Designing a minibinder against a bacterial relaxase

The target is a bacterial relaxase, with this sequence: MADSIIKLREQGINSITQLDDLIKKSADDRQDLLDKIKKFETEMKSLSQDMENINTINKYREIYKYHKKNPEDKQFAEEYYSELSVYKIAAKEILESYKKLPNTKEILSKLDKLQEKKNTLMQEYSLNKEQFYDLVQYRKNYENYYGKEVER

The starting minibinder is: MTRRKFTRNLALLQFLAKVLRRARRRARRSGGSSSSSSELIAVREDAKRILRPLKRQLEQASEDDDDDDDDESEDEDAQILASIIAELVKELAS

Here is the predicted structure of the unmutated complex.
Amino acid sequence: MADSIIKLREQGINSITQLDDLIKKSADDRQDLLDKIKKFETEMKSLSQDMENINTINKYREIYKYHKKNPEDKQFAEEYYSELSVYKIAAKEILESYKKLPNTKEILSKLDKLQEKKNTLMQEYSLNKEQFYDLVQYRKNYENYYGKEVER
Amino acid sequence: MTRRKFTRNLALLQFLAKVLRRARRRARRSGGSSSSSSELIAVREDAKRILRPLKRQLEQASEDDDDDDDDESEDEDAQILASIIAELVKELAS
Repeated sequence: MADSIIKLREQGINSITQLDDLIKKSADDRQDLLDKIKKFETEMKSLSQDMENINTINKYREIYKYHKKNPEDKQFAEEYYSELSVYKIAAKEILESYKKLPNTKEILSKLDKLQEKKNTLMQEYSLNKEQFYDLVQYRKNYENYYGKEVER
Repeated sequence: MTRRKFTRNLALLQFLAKVLRRARRRARRSGGSSSSSSELIAVREDAKRILRPLKRQLEQASEDDDDDDDDESEDEDAQILASIIAELVKELAS
């Protein structure tokens, strides 16, 4: 009990009100970190979709090229209808986001940088979570200390 | 069904499911704007046309397999594809 009160005073905490303010700030900071992490995850998901679309374009490019050169070959178009359709969808989505087929190395580099930023924020989140639990435990100890003194 | 055909069909179905989900999210965010609704309608029609031959291929593979000793791996593969197709068909019927 006394150790918790000493630790609070070392942090400049002299009342239950100051402690509650710190708990609220810690919770608010944690939410801000979660919002930032979610923003990076959303951007990383978008770039991952771009990579999937580019891979799809590359995978079916030769099928698409043959069809464009040989539109009279209806048997080929029917046999590869699904692949041709998927190629066109992937190409449309890429061109909506970019004016031309982007460099996959640049997308992968951006994904790596976003992952590093997300990892840094996750470390900050973990530290904030530990601080939050410590403050909540100190608050419980503070109440128990004064409650025990009164009941004596 | 061969492992190569399974891999191809799975890739096509997974890609299609993702495109449908994205189109639905865009339509919901836009509150049903004519541009987003037209995109969703077009994607749903493309999905139906893509699904039809994949569904036939899966049904034909089941009919051509008259061996009593089913490969457990091939049965699981066919069940996975059938489940994905069923979910997509149900989604497109709504």

All structures and binding outcomes here come from computation, and none has been measured.

Step 1. The binder takes two substitutions, Leu12 to Arg and Leu54 to Tyr. Leu12, on helix 1, rests against the target's Tyr60, Ser82, Glu83 and Val86, while Leu54, on helix 2, grazes Ser82. In simulations of the complex, the variant binds far less favorably than the starting design, and it is dropped. No reliable binding geometry emerges. Two larger side chains may crowd the area around target Ser82, but their effects cannot be separated.

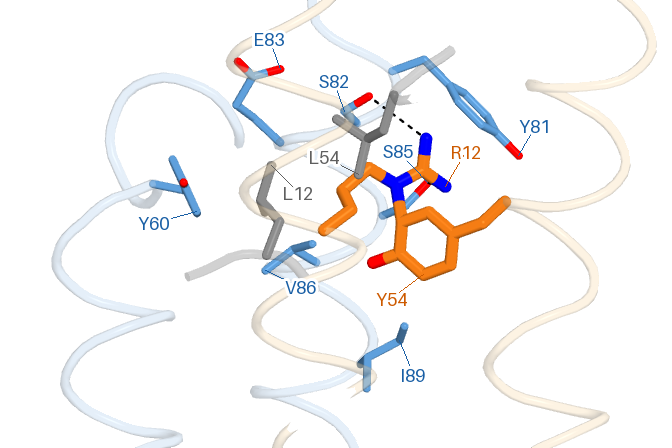
Leu12 to Arg and Leu54 to Tyr near target Tyr60, Ser82, Glu83 and Val86, with old side chains gray, new ones orange and target residues blue. Here and below, any dashes link polar atoms that lie close in one sampled model; the discussion ignores those that don't recur across predictions.

Step 2. Arg26 to Lys on helix 1 comes with Asp46 to Glu on helix 2. The old residues only brush the target's Glu93 and Ile89, respectively. The pair is predicted to be an affinity-reducing change and is not kept. Lys26 has no lasting contact, while Glu46 lies against target Tyr81 and hydrogen bonds to Ser82. Elsewhere, the binder gains contacts with target Val86 and Lys92, but its Ile50 leaves target Ser85. These contacts do not readily explain the loss.

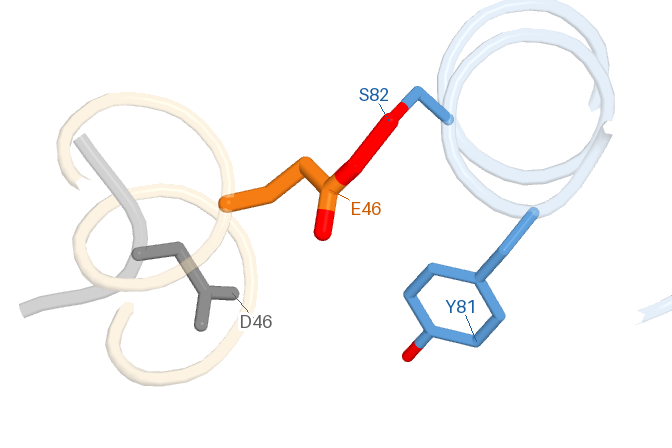
Asp46 to Glu beside target Tyr81 and Ser82, with the old binder laid onto the new pose.

Step 3. Leu12 to Thr and Phe15 to Arg alter adjacent turns of helix 1. Leu12 sits among target Tyr60, Ser82, Glu83 and Val86, and Phe15 covers target Thr56, Val86, Ile89 and Ala90. Next to the starting design, the variant is predicted to bind far worse, so both are discarded. The model cannot place it with confidence. Plausibly, a charge sits badly on the largely nonpolar patch under Phe15, and the smaller Thr12 may give up packing too.

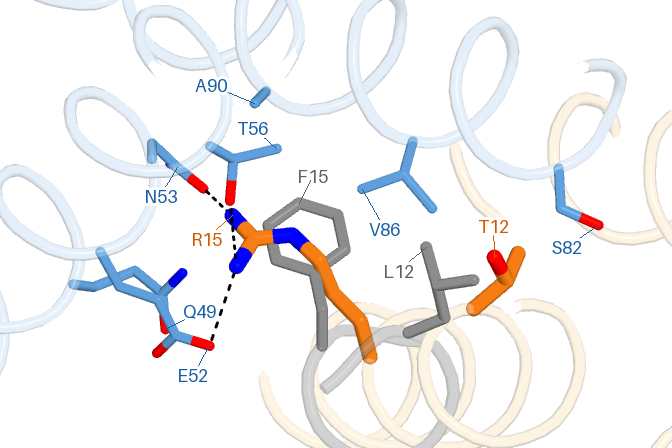
Phe15 to Arg and Leu12 to Thr, with target Thr56, Ser82, Val86 and Ala90.

Step 4. Ala42 to Glu on helix 2 and Asp77 to Asn on helix 3 replace residues with no consistent target contact. Introducing them raises the predicted affinity, and this becomes the best design so far. Glu42 forms a salt bridge with target Lys92, and the binder's Arg22 adds one with target Glu52. Asn77 stays out of the interface, so the acid reaching a target lysine is the likelier contributor, though it is not tested alone.

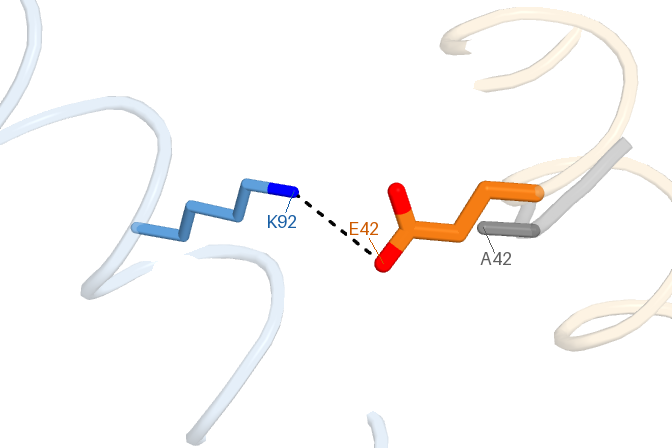
Ala42 to Glu, with target Lys92.

Step 5. The substitutions are Val19 to Pro, Arg22 to Leu, Glu42 to Leu and Ile50 to Lys. Val19 touches target Ile89, Arg22 meets target Gln49, Glu52 and Glu93, Glu42 pairs with target Lys92, and Ile50 sits on target Ser82 and Ser85. When all four are introduced, the modelled complex is far weaker, and none is retained. There is no trustworthy pose to inspect. Proline may distort helix 1, and the leucines cannot form the old salt bridges, so several causes are possible.

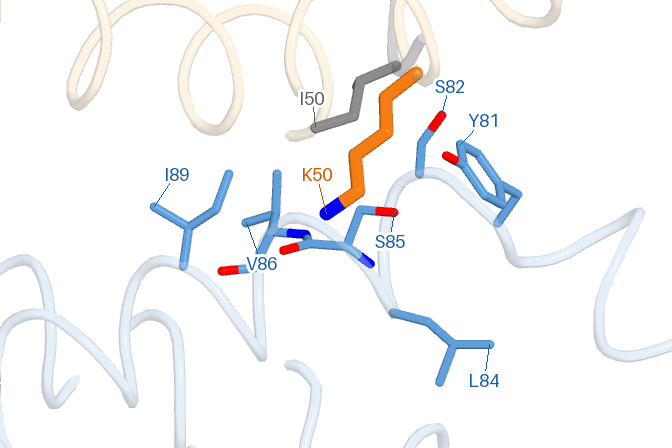
Ile50 to Lys near target Tyr81, Ser82, Ser85 and Val86, with the variant laid onto the earlier design's pose.

Step 6. Helix 1 receives Ala11 to Ser and Arg26 to Val. Ala11 lightly contacts target Lys59 and Tyr60, as Arg26 does target Gln49 and Glu93. In simulations, this variant binds far less favorably than the best design so far and is set aside. Ser11 hydrogen bonds to target Lys59, but Val26 holds no contact. Arg22 also loses its salt bridge to target Glu52, and Ile50 its backbone hydrogen bond to target Ser82. Valine's short reach and poor helix propensity may outweigh the new bond.

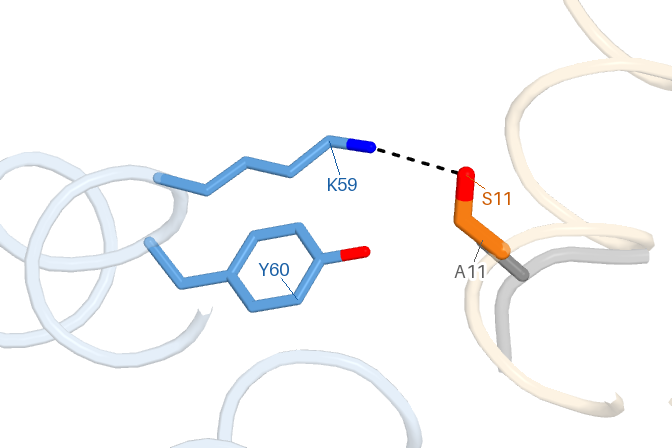
Ala11 to Ser, with target Lys59 and Tyr60.

Step 7. Ala11 to Pro is paired with Pro53 to Asn on helix 2. Ala11 is just within reach of target Lys59 and Tyr60, and Pro53 of target Tyr81 and Ser82. For the binder in complex, this is computed to be an affinity-enhancing change, and both carry forward. Pro11 remains marginal, whereas Asn53 leans on target Tyr81 and hydrogen bonds to Ser82. The binder's Arg8 gains target Glu79 and Tyr80 while giving up its packing against Glu83, and Ile50 loses its backbone bond. Replacing proline with a hydrogen bond donor may help helix 2 settle, although Pro11 could contribute.

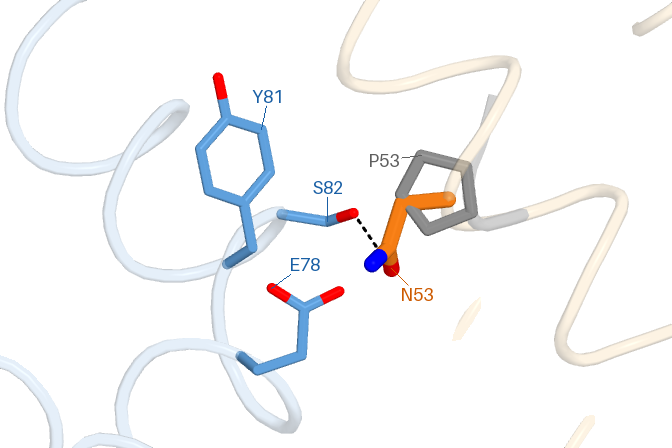
Pro53 to Asn, with target Glu78, Tyr81 and Ser82.

Step 8. This step combines Phe15 to Tyr with Gln57 to Lys. Phe15 lies over target Thr56, Val86, Ile89 and Ala90, and Gln57, on helix 2, skims target Glu79. Next to the best design so far, the variant is expected to bind about equally well, and it is not adopted. Tyr15 preserves the packing and adds hydrogen bonds to target Asn53 and the Ala90 backbone. Lys57 bonds to the backbone of target Glu78 and Glu79. The new bonds may only repay the cost of stripping water from these polar groups.

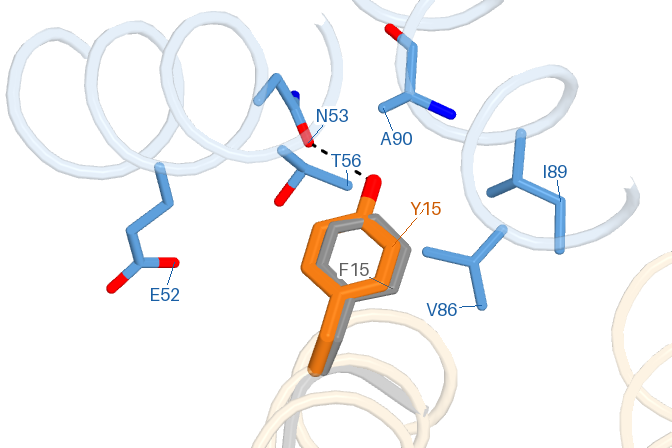
Phe15 to Tyr, with target Asn53, Thr56, Val86, Ile89 and Ala90.

Step 9. The binder gets Arg22 to Glu and Asn53 to Lys. Arg22 rests on target Gln49 and bridges Glu52 and Glu93, while the binder's Asn53 engages target Tyr81 and Ser82. Introducing the pair sharply lowers the predicted affinity, and neither stays. No dependable pose is found. An acid placed between two target glutamates would probably be repelled, and Lys53 may add to the damage.

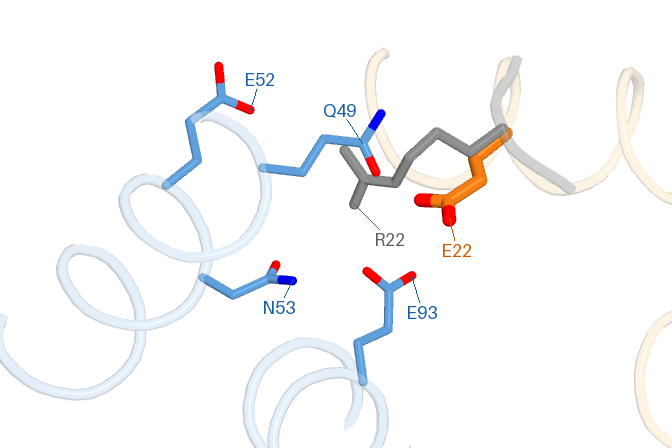
Arg22 to Glu near target Gln49, Glu52 and Glu93, with the variant laid onto the earlier design's pose.

Step 10. Arg8 to Tyr accompanies Asn53 to Tyr in the binder. Arg8 forms salt bridges with target Glu79 and Glu83 and lies against Tyr80, and Asn53 contacts target Tyr81 and Ser82. With both tyrosines introduced, the computed complex is far weaker, and the variant is dropped. Its placement is uncertain. Losing the positive charge that matches two target acids is a likely cause, though this step does not isolate it.

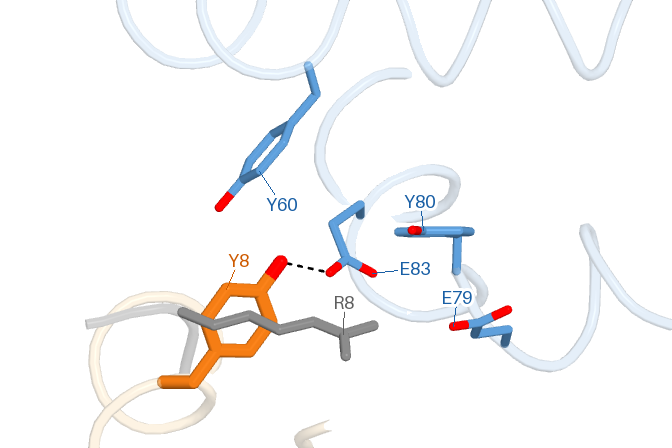
Arg8 to Tyr, with target Tyr60, Glu79, Tyr80 and Glu83.

Step 11. Arg8 to His and Arg22 to Lys change two helix 1 arginines, the first paired with target Glu79 and Glu83, the second with target Glu52 and Glu93. In simulations, the variant binds far less favorably than the best design so far, so both arginines remain. The model offers no convincing arrangement. Histidine is mostly uncharged at neutral pH, and lysine spans two acids less easily than arginine does, so either could be responsible.

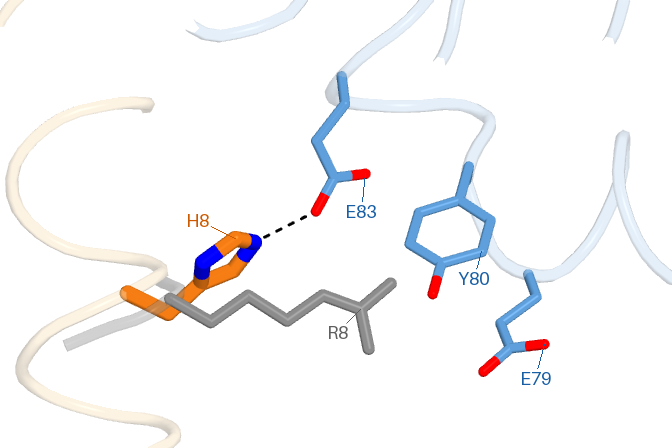
Arg8 to His, with target Glu79, Tyr80 and Glu83.

Step 12. Next come Leu12 to Lys and Ile50 to Val. Leu12 contacts target Tyr60, Ser82, Glu83 and Val86, and Ile50 contacts target Ser82 and Ser85. The change is predicted to be roughly affinity-neutral and is not carried forward. Lys12 keeps all of leucine's partners, adding a hydrogen bond to target Ser82 and a salt bridge to Glu83. Val50 no longer reaches target Ser85, and the binder's Asn53 loses its hydrogen bond. Position 12 seems to accept a charge when the side chain can still pack and its tip finds an acid.

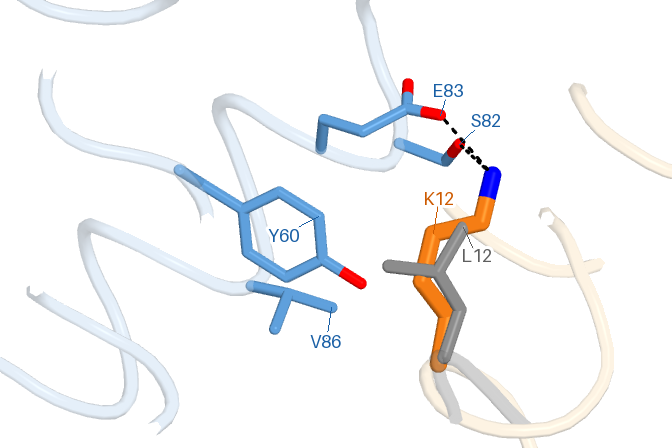
Leu12 to Lys, with target Tyr60, Ser82, Glu83 and Val86.

Step 13. Pro11 to Ala is tried with Phe15 to Ile. Pro11 grazes target Lys59 and Tyr60, and Phe15 spans target Thr56, Val86, Ile89 and Ala90. Next to the best design so far, the variant is modelled to bind about as well, and Pro11 and Phe15 stay. Ala11 remains peripheral, Ile15 touches target Thr56, Tyr60 and Val86, and Arg8 loses its salt bridge to target Glu79 and its contact with Tyr80. A branched hydrophobe can apparently stand in for the ring here.

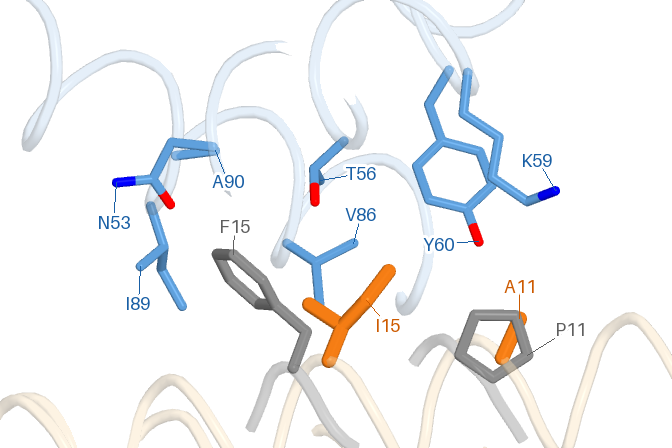
Phe15 to Ile and Pro11 to Ala, with target Thr56, Lys59, Tyr60 and Val86.

Step 14. Phe15 to Ile now comes with Arg49 to Ser on helix 2. Phe15 occupies the same nonpolar patch, and Arg49 both presses against and hydrogen bonds to target Tyr81. Introducing these greatly lowers the computed affinity, and both are rejected. No clear pose results. Comparison with step 13 points toward the loss of Arg49, but this variant also has proline at position 11, and the combination may be what matters.

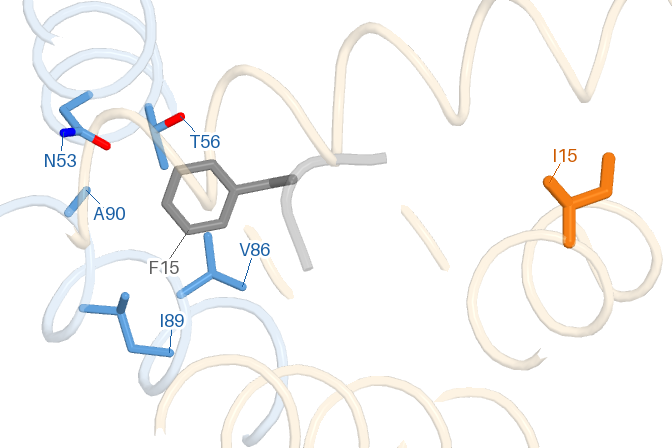
Phe15 to Ile near target Thr56, Val86, Ile89 and Ala90, with the variant laid onto the earlier design's pose.

Step 15. The substitutions are Leu12 to Val, Arg25 to Glu, Gln57 to Lys and Ser73 to Gln. Leu12 touches target Tyr60, Ser82, Glu83 and Val86, and Arg25, also on helix 1, sits near the like charge of target Lys45. Gln57 brushes target Glu79, while Ser73, on helix 3, has no regular partner. When these are introduced, the predicted complex is tighter, and all four are kept. Val12 retains target Tyr60 and Val86, Glu25 pairs with target Lys45, Lys57 bonds to the backbone of target Glu78 and Glu79, and Gln73 stays unengaged. Turning repulsion into attraction at position 25 is an appealing explanation, since Lys57 makes the same bonds in step 8 without a net gain, but no substitution is isolated.

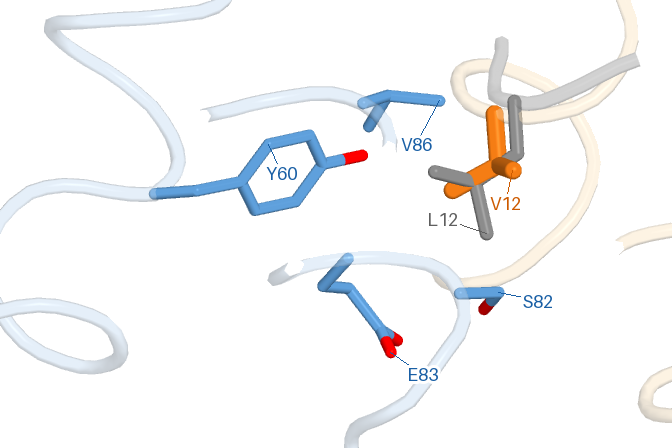
Leu12 to Val, with target Tyr60, Ser82, Glu83 and Val86.

Step 16. Phe15 to Lys is combined with Arg26 to Tyr. Phe15 now touches target Asn53 as well as Thr56, Val86, Ile89 and Ala90, and Arg26 has a salt bridge to target Glu93. In simulations, the variant binds far less favorably than the best design so far and is discarded. Its position on the target is unresolved. As in step 3, a charge on the nonpolar patch is probably costly, and tyrosine cannot replace the salt bridge.

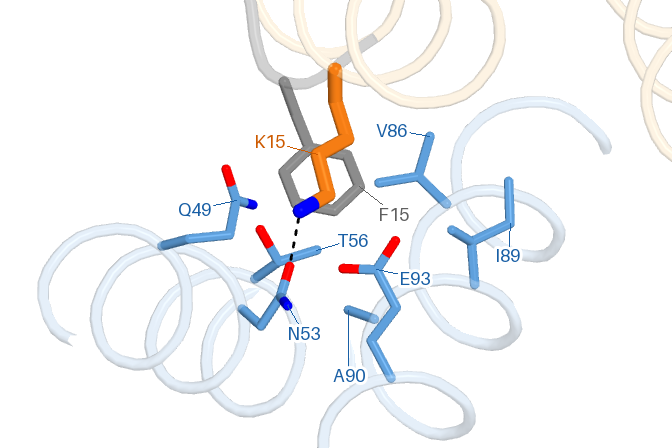
Phe15 to Lys, with target Asn53, Thr56, Val86, Ile89 and Ala90.

Step 17. The binder's helix 2 takes Lys48 to Arg and Asn53 to Tyr. Lys48 has no stable contact, while Asn53 hydrogen bonds to target Glu78 and rests on Tyr81. The pair is computed to be about affinity-neutral and is not adopted. Arg48 finds no partner either. Tyr53 lies against target Glu78, Tyr81 and Ser82 and bonds to the backbone of Glu78 and Glu79. However, the binder's Lys57 loses those same backbone bonds and its Arg49 stops packing against target Tyr81, which suggests an even trade.

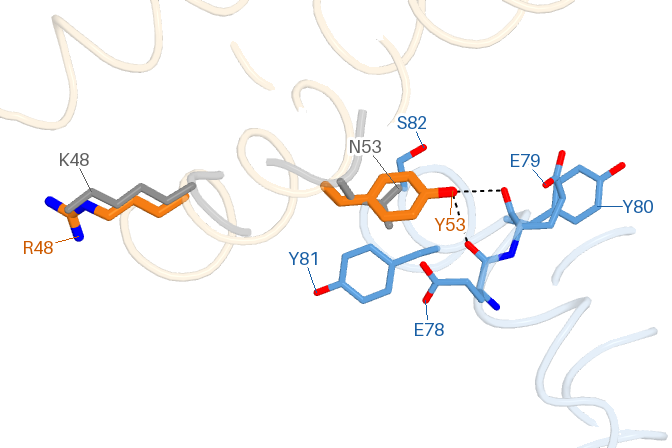
Asn53 to Tyr and Lys48 to Arg, with target Glu78, Glu79, Tyr81 and Ser82.

Step 18. Thr7 to Glu and Arg22 to Tyr both fall on helix 1. Thr7 has no persistent contact, whereas Arg22 touches target Gln49, bridges Glu52 and Glu93, and hydrogen bonds to target Asn53. Next to the best design so far, the variant is predicted to bind better, and both are kept. Glu7 remains unengaged, and Tyr22 lies against target Ser46 and Gln49, hydrogen bonding to Ser46. Arg29 gains target Thr42 and Asp46 gains target Ile89, while the binder's Val19, Arg49 and Lys57 lose some packing. The ring's fit along the target helix may more than replace the salt bridges, though Glu7 could help indirectly.

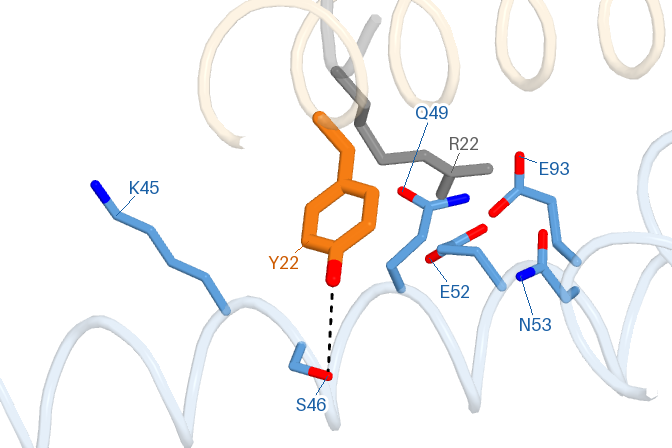
Arg22 to Tyr, with target Ser46, Gln49, Glu52 and Glu93.

The design from step 18 is the best overall, with a confidently modelled interface and far better predicted binding than the start. It carries Thr7 to Glu, Ala11 to Pro, Leu12 to Val, Arg22 to Tyr, Arg25 to Glu, Ala42 to Glu, Pro53 to Asn, Gln57 to Lys, Ser73 to Gln and Asp77 to Asn.

Its sequence is: MTRRKFERNLPVLQFLAKVLRYARERARRSGGSSSSSSELIEVREDAKRILRNLKRKLEQASEDDDDDDDDEQEDENAQILASIIAELVKELAS

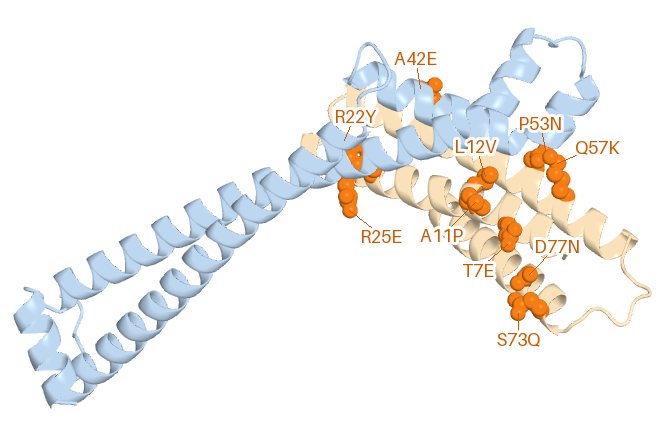
The whole final complex, with the target pale blue, the binder pale orange and side chains that differ from the start as orange spheres.

For this target, the predictions favor a nonpolar center surrounded by matched charges. On binder helix 1, position 15 suits a hydrophobe over target Thr56, Val86, Ile89 and Ala90: Phe, with Tyr or, in one setting, Ile tolerated. Position 12 accepts Leu, Val or Lys, all of which reach target Val86. Around them, the favored residues are Arg8 facing target Glu79 and Glu83, Glu25 facing target Lys45, and Arg26 facing target Glu93. Lys18 pairs with target Glu52 but is never varied. Position 22 suits either Arg between the target's acids or, as in the best design, Tyr against target Ser46 and Gln49.

On helix 2, the predictions favor Glu42 beside target Lys92, a hydrophobe at 50 over target Ser82, and hydrogen bond donors at 53 and 57 near target Glu78 and Glu79. Helix 3 makes no steady contact. They disfavor variants that put a positive charge at 15, an acid, Leu or Lys at 22, or that replace Arg8, Arg26 or Arg49. Extra hydrogen bonds alone do not assure a predicted gain. Because every step changes several residues, each of these preferences remains an inference.